# Editing an antibody Fv against a WYL domain-containing protein

The target, a WYL domain-containing protein from Thalassospira sp.: MDMLDFLEDAIDQMRVISITYAPGDRVIEPHALGRTRDGHYVLRAYQTSGATSSGKPEGWKLFRVDRIYDACGLDMKFEFPRPLYNPLDSAMRGGVIAHL

The starting antibody Fv: VH: QVQLVQSGAEVKKPGASVKVSCKASGYTFDSYKIHWVRQAPGQGLEWMGTINPQLGFTNYAQKFQGRVSMTRDTSTSTVYMELSSLRYEDTAVYYCAREEPLLPLHYGSHSGILLDYWGQGTLVTVSS VL: QSVLTQPASVSGSPGQSITISCTGTSSDVDDTYIISWYQQHPGKAPKLMIYEDSKRPSGVSSRFSGSKSGNTASLTISGLQAEDEADYYCFSLDEDEGFVFGGGTKLTVL

A model of the two together, with the target as the first chain:
């Protein structure tokens, strides 16, 4: 299973996952996977805990898939999209691959 | 007790390949990522890549992309690092190291990366 | 050259305190690093001394402490002893380079 397949499956299953993304490990609820206008794969997720560059470990994040250095499924699911979720994510002008 | 036991020293010629093994014991193999790190004589530590044994995800340092392959065998709790097209500068001690597992943060998990147990090292010498 | 810069060597006398620095060199103002520190004696595998900038694993002496200010992490060894003579490496995850070690610092106890 490659990373894109894993992320798409996590979105389809509404599975909580961990990712290794600078500066460390993060626990996230993956909501949408797509491409930027420039063709980069990006993941829209709500981070619930873990490392952060901004000092805000909880909230909406946009991750570049090519900077995800590992991922694991956790034995947890989330039941609903987080508030302010937009399945027509403006960062994904190159196309949405998967969404809730 | 946690142990990482590596395969023995190897002598190779330039252009050959080497495959180093790292057998894990004393813990749940699939729950911990493994890093490969090398150290040339008199030099510092150099990160080569990681393997996640649960899903088989690998990530390689750009320097080694195209020459390194990391695999695992869950039935023997063993990870492997294969380095191809060997050069004299690949002479080094090669270490495997275990990364502390990611746990849900509501159970007190870590956000930083730590390598808590290391193998004994495998000397690979590349010479004519 | 590593994106994590350490001095090549430091020295101290028994009983003194010394500090080893590790500075991130990324040009991105939003880059941060979460640092772990490793001690390596000659011929031995590295040993984890500090993680998450300042946390000490069980079994590591309280003489070892870690701190971070801006892009510079510091490992401080107080009450320096002969057995502290070793190489010390910082380690972190860089956004573009992936995992990276600092160049290492040789500590000499005189």
């Amino acid at each position: 299973m490659d990373m894109l397949d894993f992320l798409e499956d996590a979105i389809d299953q509404m599975r909580v996952i961990s990712i290794t993304y600078a500066p460390g490990d993060r626990v996230i609820e993956p909501h949408a996977l797509g491409r930027t206008r420039d063709g980069h794969y990006v993941l829209r997720a709500y981070q619930t805990s873990g490392a952060t560059s901004s000092g805000k470990p909880e909230g909406w994040k946009l991750f570049r898939v090519d900077r995800i250095y590992d991922a694991c499924g956790l034995d947890m699911k989330f039941e609903f999209p987080r508030p302010l979720y937009n399945p027509l994510d403006s960062a994904m002008r190159g196309g949405v691959i998967a969404h809730l | 007790q946690v142990q990482l036991v590596q395969s023995g020293a190897e002598v190779k010629k330039p252009g050959a390949s080497v495959k180093v093994s790292c057998k894990a014991s004393g813990y749940t193999f699939d729950s911990y990522k493994i890093h490969w790190v090398r150290q040339a004589p008199g030099q510092g530590l150099e990160w080569m890549g990681t393997i996640n044994p649960q899903l088989g995800f690998t990530n390689y340092a750009q320097k080694f992309q195209g020459r390194v392959s990391m695999t695992r065998d869950t039935s023997t709790s063993t990870v492997y690092m294969e380095l191809s097209s060997l050069r004299y500068e690949d002479t080094a001690v090669y270490y495997c190291a275990r990364e502390e597992p990611l746990l849900p943060l509501h159970y007190g998990s870590h956000s930083g990366i730590l390598l808590d147990y290391w193998g004994q090292g495998t000397l690979v010498t590349v010479s004519s | 050259q590593s994106v994590l810069t350490q001095p090549a060597s430091v020295s101290g006398s028994p009983g003194q305190s010394i500090t080893i620095s590790c500075t991130g060199t990324s040009s991105d103002v939003d880059d941060t690093y979460i640092i772990s520190w490793y001690q390596q004696h000659p011929g031995k595998a590295p040993k984890l001394m500090i993680y998450e900038d300042s946390k000490r694993p069980s079994g590591v002496s309280s003489r070892f402490s870690g701190s971070k200010s801006g892009n510079t992490a510091s490992l401080t060894i107080s009450g320096l002893q002969a057995e502290d003579e070793a190489d010390y490496y910082c380690f972190s995850l860089d956004e573009d380079e992936g995992f990276v070690f600092g160049g290492g610092t040789k500590l000499t106890v005189l």

The site spans the target's N-terminal helix around Phe6, the strands and turn from Thr20 to Val27, a stretch from Ser49 to Ser53, and the segment from Arg67 to Met76. Numbering runs sequentially along each chain, with no antibody scheme, and residues without a heavy-chain or light-chain label belong to the target. Every structure and binding outcome here is a computer prediction, and none is measured. Each trial edits the parent sequence, meaning the best design so far.

1. What does heavy-chain N59Y + light-chain D96M do to binding? It is predicted to weaken it. Heavy-chain Tyr59, in CDR-H2, rests against Tyr69 just as the asparagine does. In CDR-L3, however, light-chain Asp96 forms a salt bridge with Arg67 and a backbone hydrogen bond to Tyr69, while methionine only grazes Arg67. The lost charge pairing is a plausible cause, though neither edit is tested alone.

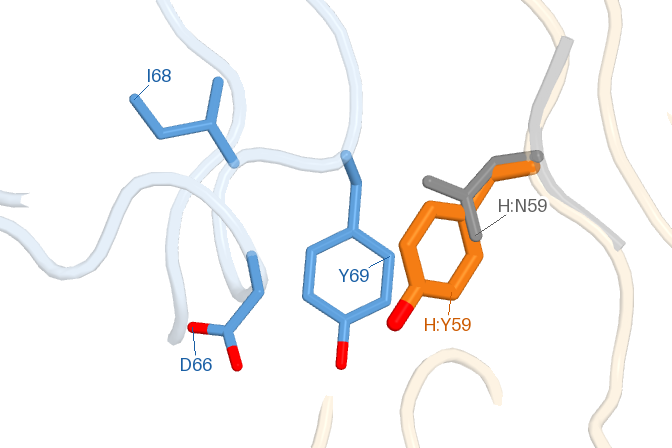
Heavy-chain N59Y beside Asp66, Ile68 and Tyr69, with the old side chain gray, the new one orange and target residues blue. Here and below, any dashes link polar atoms that lie close in one sampled model; the text counts only contacts that most of the models share.

2. Does heavy-chain N52F + P104V improve, impair or maintain predicted binding? It likely impairs it badly, and no reliable complex emerges. In the parent sequence, heavy-chain Asn52 hydrogen-bonds to Asp70 and the Ala71 backbone, which a phenylalanine side chain cannot do. Heavy-chain Pro104 touches Met76, and replacing it may also loosen CDR-H3.

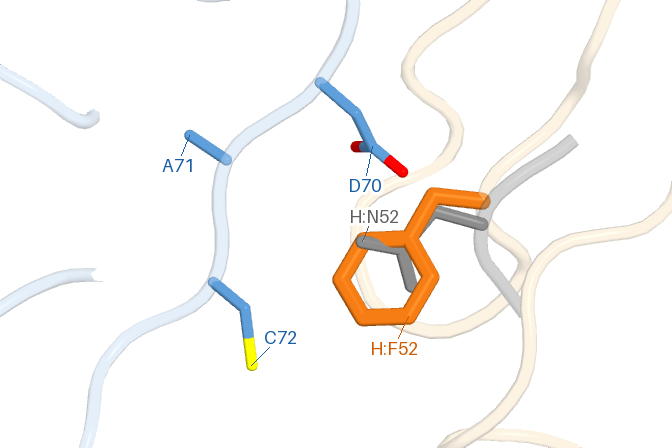
Heavy-chain N52F near Asp70, Ala71 and Cys72.

3. Does heavy-chain N52D + light-chain E95D impair binding? Yes, severely, according to the prediction, which finds no dependable binding mode. Heavy-chain Asp52 would replace a hydrogen-bond donor with a negative charge beside Asp70, a likely repulsion. Light-chain Glu95 forms a salt bridge with Arg67, and aspartate keeps the charge with less reach.

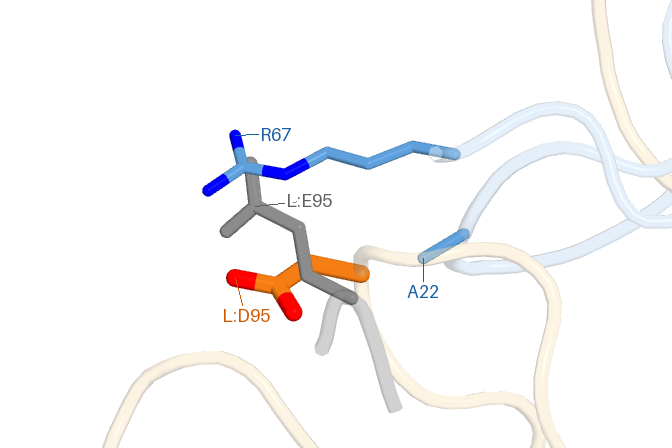
Light-chain E95D near Ala22 and Arg67, overlaid on the parent's pose.

4. Is heavy-chain S111W + light-chain I34Y worth synthesizing, judging by predicted affinity? No, it is expected to bind much worse. Heavy-chain Trp111, in CDR-H3, keeps the serine's backbone hydrogen bond with Asp25 and its Gly50 contact, leaves Ala51, and reaches Val27 and Ser49. Light-chain Ile34 sits against Pro23, whereas tyrosine meets Ala51. Light-chain Glu95 also loses its hydrogen bond to Tyr69, suggesting that the two rings together disturb the fit.

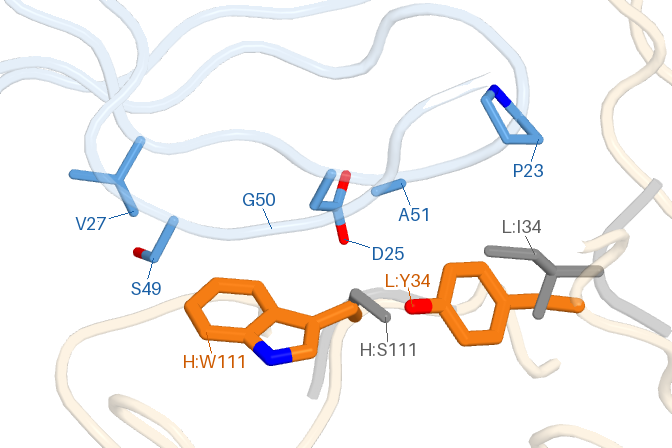
Heavy-chain S111W + light-chain I34Y among Pro23, Asp25, Val27, Ser49, Gly50 and Ala51.

5. How does heavy-chain S111V + light-chain G98M rate as a modification? Very harmful, most likely, with no trustworthy placement on the target. Both original residues bond through their backbones, heavy-chain Ser111 with Asp25 and light-chain Gly98 with Tyr69. A branched valine or a long methionine might distort these loops, but which matters is unclear.

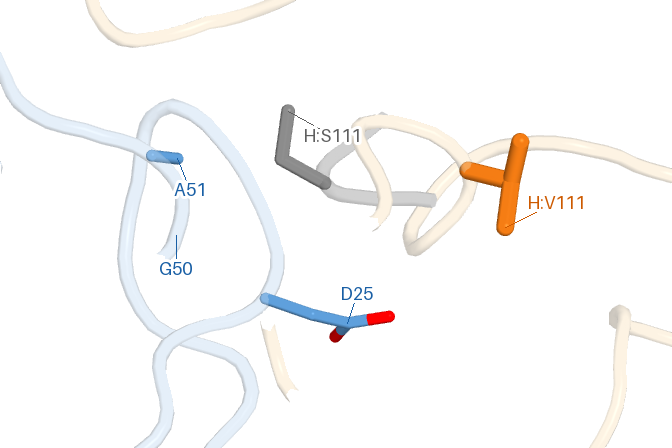
Heavy-chain S111V near Asp25, Gly50 and Ala51, overlaid on the parent's pose.

6. What does heavy-chain F57W + light-chain L93G do to binding? Predicted binding falls sharply, and the complex becomes uncertain. Heavy-chain Phe57, in CDR-H2, nestles against Asp2, Met3, Phe6 and Ala71, where tryptophan may fit poorly. Light-chain Leu93 covers Thr20 through Pro23 as well as Tyr69, and glycine has no side chain to fill that space.

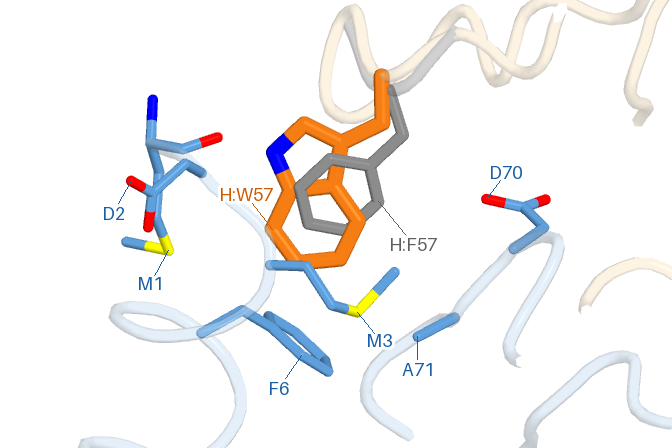
Heavy-chain F57W near Asp2, Met3, Phe6 and Ala71, overlaid on the parent's pose.

7. Will heavy-chain F57I + light-chain G98V improve, impair or maintain modelled binding? It likely impairs it greatly, leaving no convincing complex. Isoleucine is hydrophobic but lacks the flat face that heavy-chain Phe57 offers Met3 and Phe6. Valine may also strain the backbone at light-chain position 98.

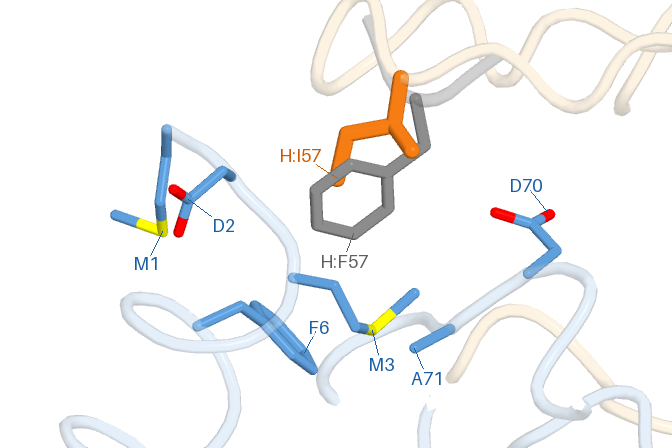
Heavy-chain F57I near Asp2, Met3, Phe6 and Ala71, overlaid on the parent's pose.

8. Does heavy-chain F57V + L105S impair binding? Yes, a large loss is predicted, again without a reliable structure. Valine would cover less of the helix, and serine removes the nonpolar side chain that heavy-chain Leu105 lays across Val27, Ser49 and Gly50. The repeated losses suggest that phenylalanine suits heavy-chain position 57, although each replacement comes with a second edit.

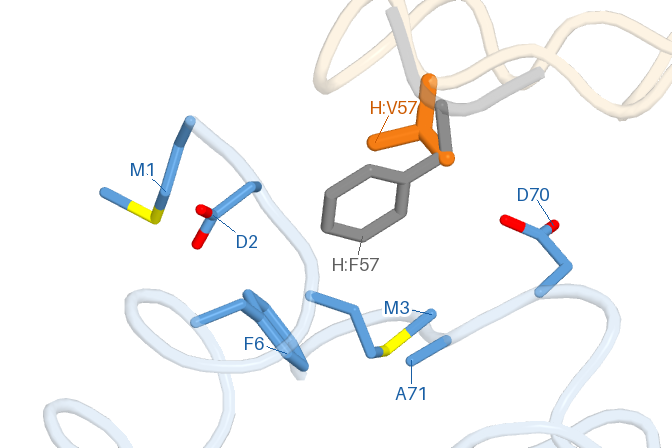
Heavy-chain F57V near Asp2, Met3, Phe6 and Ala71.

9. Is heavy-chain L102F + light-chain D31F worth making, going by computed affinity? Yes, it is predicted to bind better. In CDR-H3, heavy-chain Leu102 touches Ser18 and Asp25, while phenylalanine lies across Asp25, Arg26, Val27 and Gly50. Heavy-chain Pro104 also gains Val27. Light-chain position 31, in CDR-L1, has no lasting contact before or after. The ring's broader coverage may explain the gain, but both edits enter the parent sequence together.

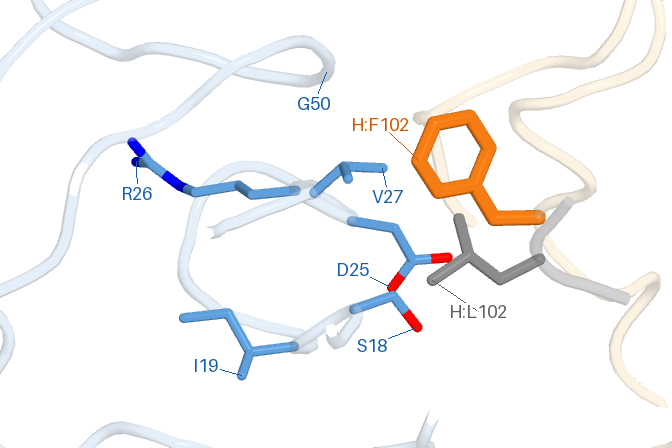
Heavy-chain L102F among Ser18, Asp25, Arg26, Val27 and Gly50.

10. How does heavy-chain S111Y + light-chain Y33G rate? Neutral, most likely, so the parent sequence stays. Heavy-chain Tyr111 preserves the backbone bond with Asp25 and the contacts with Gly50 and Ala51. Light-chain position 33 only brushes Pro23 as either residue. A ring can apparently fit at heavy-chain position 111, so bulk there cannot by itself explain trial 4.

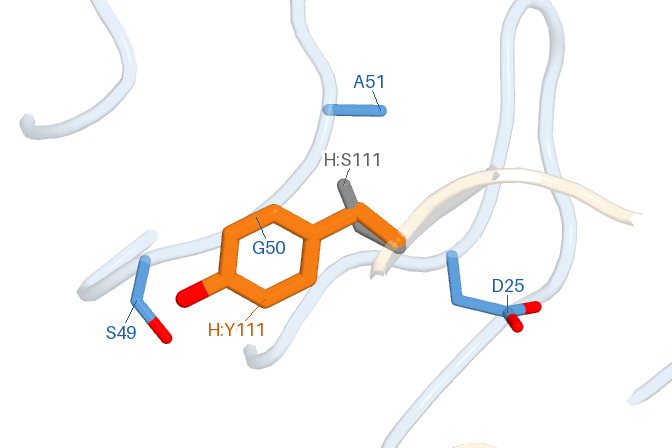
Heavy-chain S111Y near Asp25, Ser49, Gly50 and Ala51.

11. What does heavy-chain N59D + L105I do to binding? It is expected to weaken it drastically, and the binder finds no settled position. Heavy-chain Asn59 rests on Tyr69, and aspartate would bring a negative charge near Asp70. Heavy-chain Leu105 now touches Met76, where isoleucine's different branching could alter the fit. Either might be responsible.

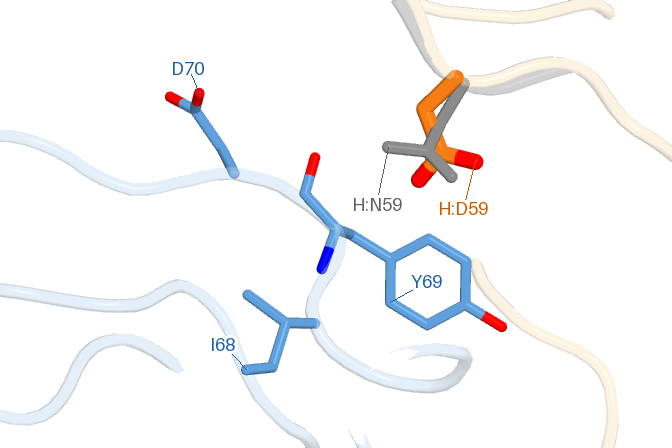
Heavy-chain N59D near Ile68, Tyr69 and Asp70, overlaid on the parent's pose.

12. Does heavy-chain Q54N + light-chain E95P improve, impair or maintain predicted binding? It likely improves it. Heavy-chain Gln54 only skims Cys72, and asparagine makes no lasting contact. Light-chain Pro95 gives up the glutamate's salt bridge but still touches Arg67, keeps the backbone bond to Tyr69 and adds Ala22. Light-chain Asp28 now pairs with Arg67, and light-chain Phe31 settles against Ala22 and Pro23. Proline may stiffen CDR-L3 in a shape that lets CDR-L1 engage. Both edits are carried forward.

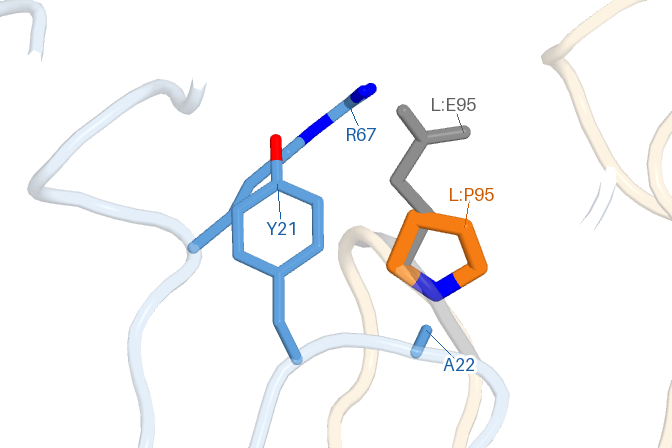
Light-chain E95P beside Tyr21, Ala22 and Arg67.

13. Does light-chain D28G + Y33D impair binding? Yes, predicted binding is weaker. Glycine removes the salt bridge from light-chain Asp28 to Arg67, and light-chain Phe31 slips off Ala22 and Pro23. Light-chain position 33 remains marginal to Pro23, so the lost anchor for CDR-L1 seems the likelier cause.

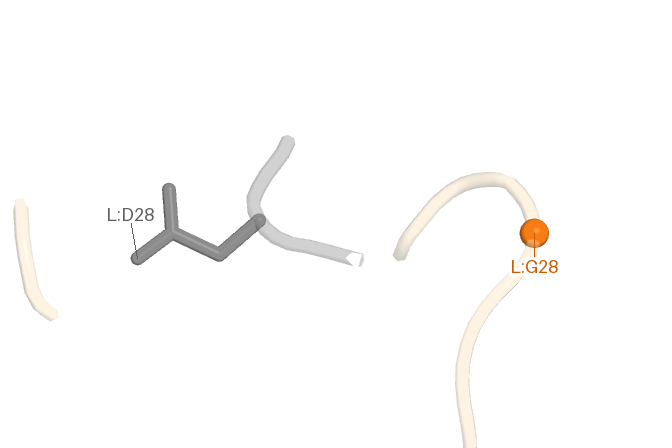
Light-chain D28G, with the parent overlaid on the new pose and no target residue close enough to draw.

14. Is light-chain D94N + G98N worth synthesizing on the strength of its modelled affinity? Probably not, as predicted binding is about the same and the parent sequence stays. Light-chain position 94 hardly meets Ala22 and Tyr69 either way. Light-chain Asn98 trades the glycine's backbone bond to Tyr69 for close contact with that residue. Asparagine can adopt some backbone shapes typical of glycine, which may explain the tolerance.

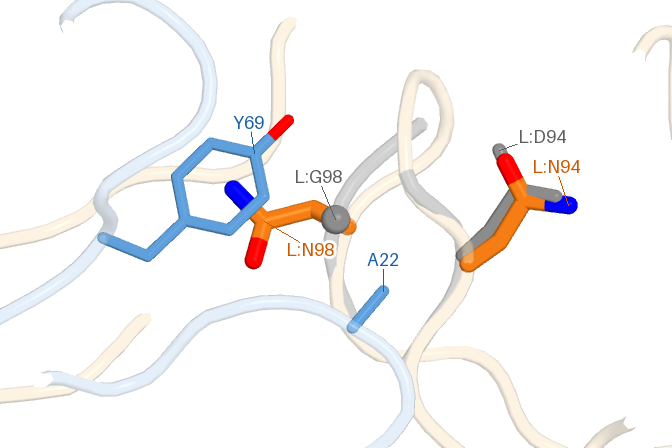
Light-chain D94N + G98N near Ala22 and Tyr69.

15. How does heavy-chain F102L + light-chain F31D rate? It is predicted to be very harmful to binding. This reverses trial 9. Heavy-chain Leu102 keeps Asp25 and Val27 and picks up Arg26, but loses Ser49 and Gly50. Light-chain Asp31 abandons the phenylalanine's contacts with Ala22, Pro23 and Ser53, and the salt bridge from light-chain Asp28 to Arg67 disappears. The two rings appear valuable, though their shares remain unseparated.

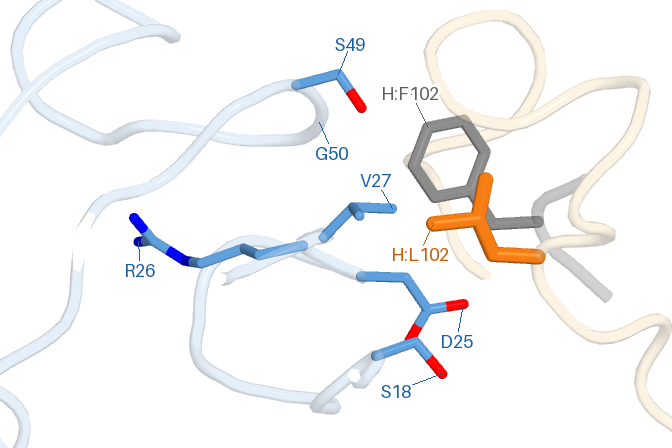
Heavy-chain F102L among Asp25, Arg26, Val27, Ser49 and Gly50.

The best design comes from trial 12 and carries heavy-chain Q54N + L102F and light-chain D31F + E95P. Its modelled interface is confident, and it is predicted to bind far better than the start.

Its sequence: VH: QVQLVQSGAEVKKPGASVKVSCKASGYTFDSYKIHWVRQAPGQGLEWMGTINPNLGFTNYAQKFQGRVSMTRDTSTSTVYMELSSLRYEDTAVYYCAREEPFLPLHYGSHSGILLDYWGQGTLVTVSS VL: QSVLTQPASVSGSPGQSITISCTGTSSDVDFTYIISWYQQHPGKAPKLMIYEDSKRPSGVSSRFSGSKSGNTASLTISGLQAEDEADYYCFSLDPDEGFVFGGGTKLTVL

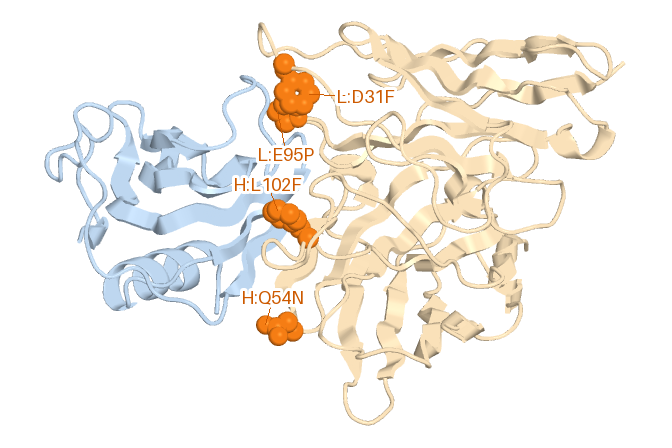
The final complex, with the target pale blue, the binder pale orange and side chains that differ from the start as orange spheres.

So what does this target want? Allowing for the paired edits, the predictions favor phenylalanine at heavy-chain 57 against Met3 and Phe6, at heavy-chain 102 over Val27 and Gly50, and at light-chain 31 against Ala22 and Pro23. Leucine at light-chain 93 and proline at light-chain 95 add nonpolar cover around Ala22. Among polar contacts, they favor aspartates at light-chain 28 and 96 for Arg67, with heavy-chain Lys33 and Asn52 facing Asp70. Heavy-chain 111 keeps its backbone bond with Asp25 as serine or tyrosine, and light-chain 98 tolerates glycine or asparagine.

The predictions weigh against placing negative charge near Asp70, removing the aspartates that pair with Arg67, shrinking the main hydrophobic contacts, and assuming that any other hydrophobic side chain can stand in for heavy-chain Phe57.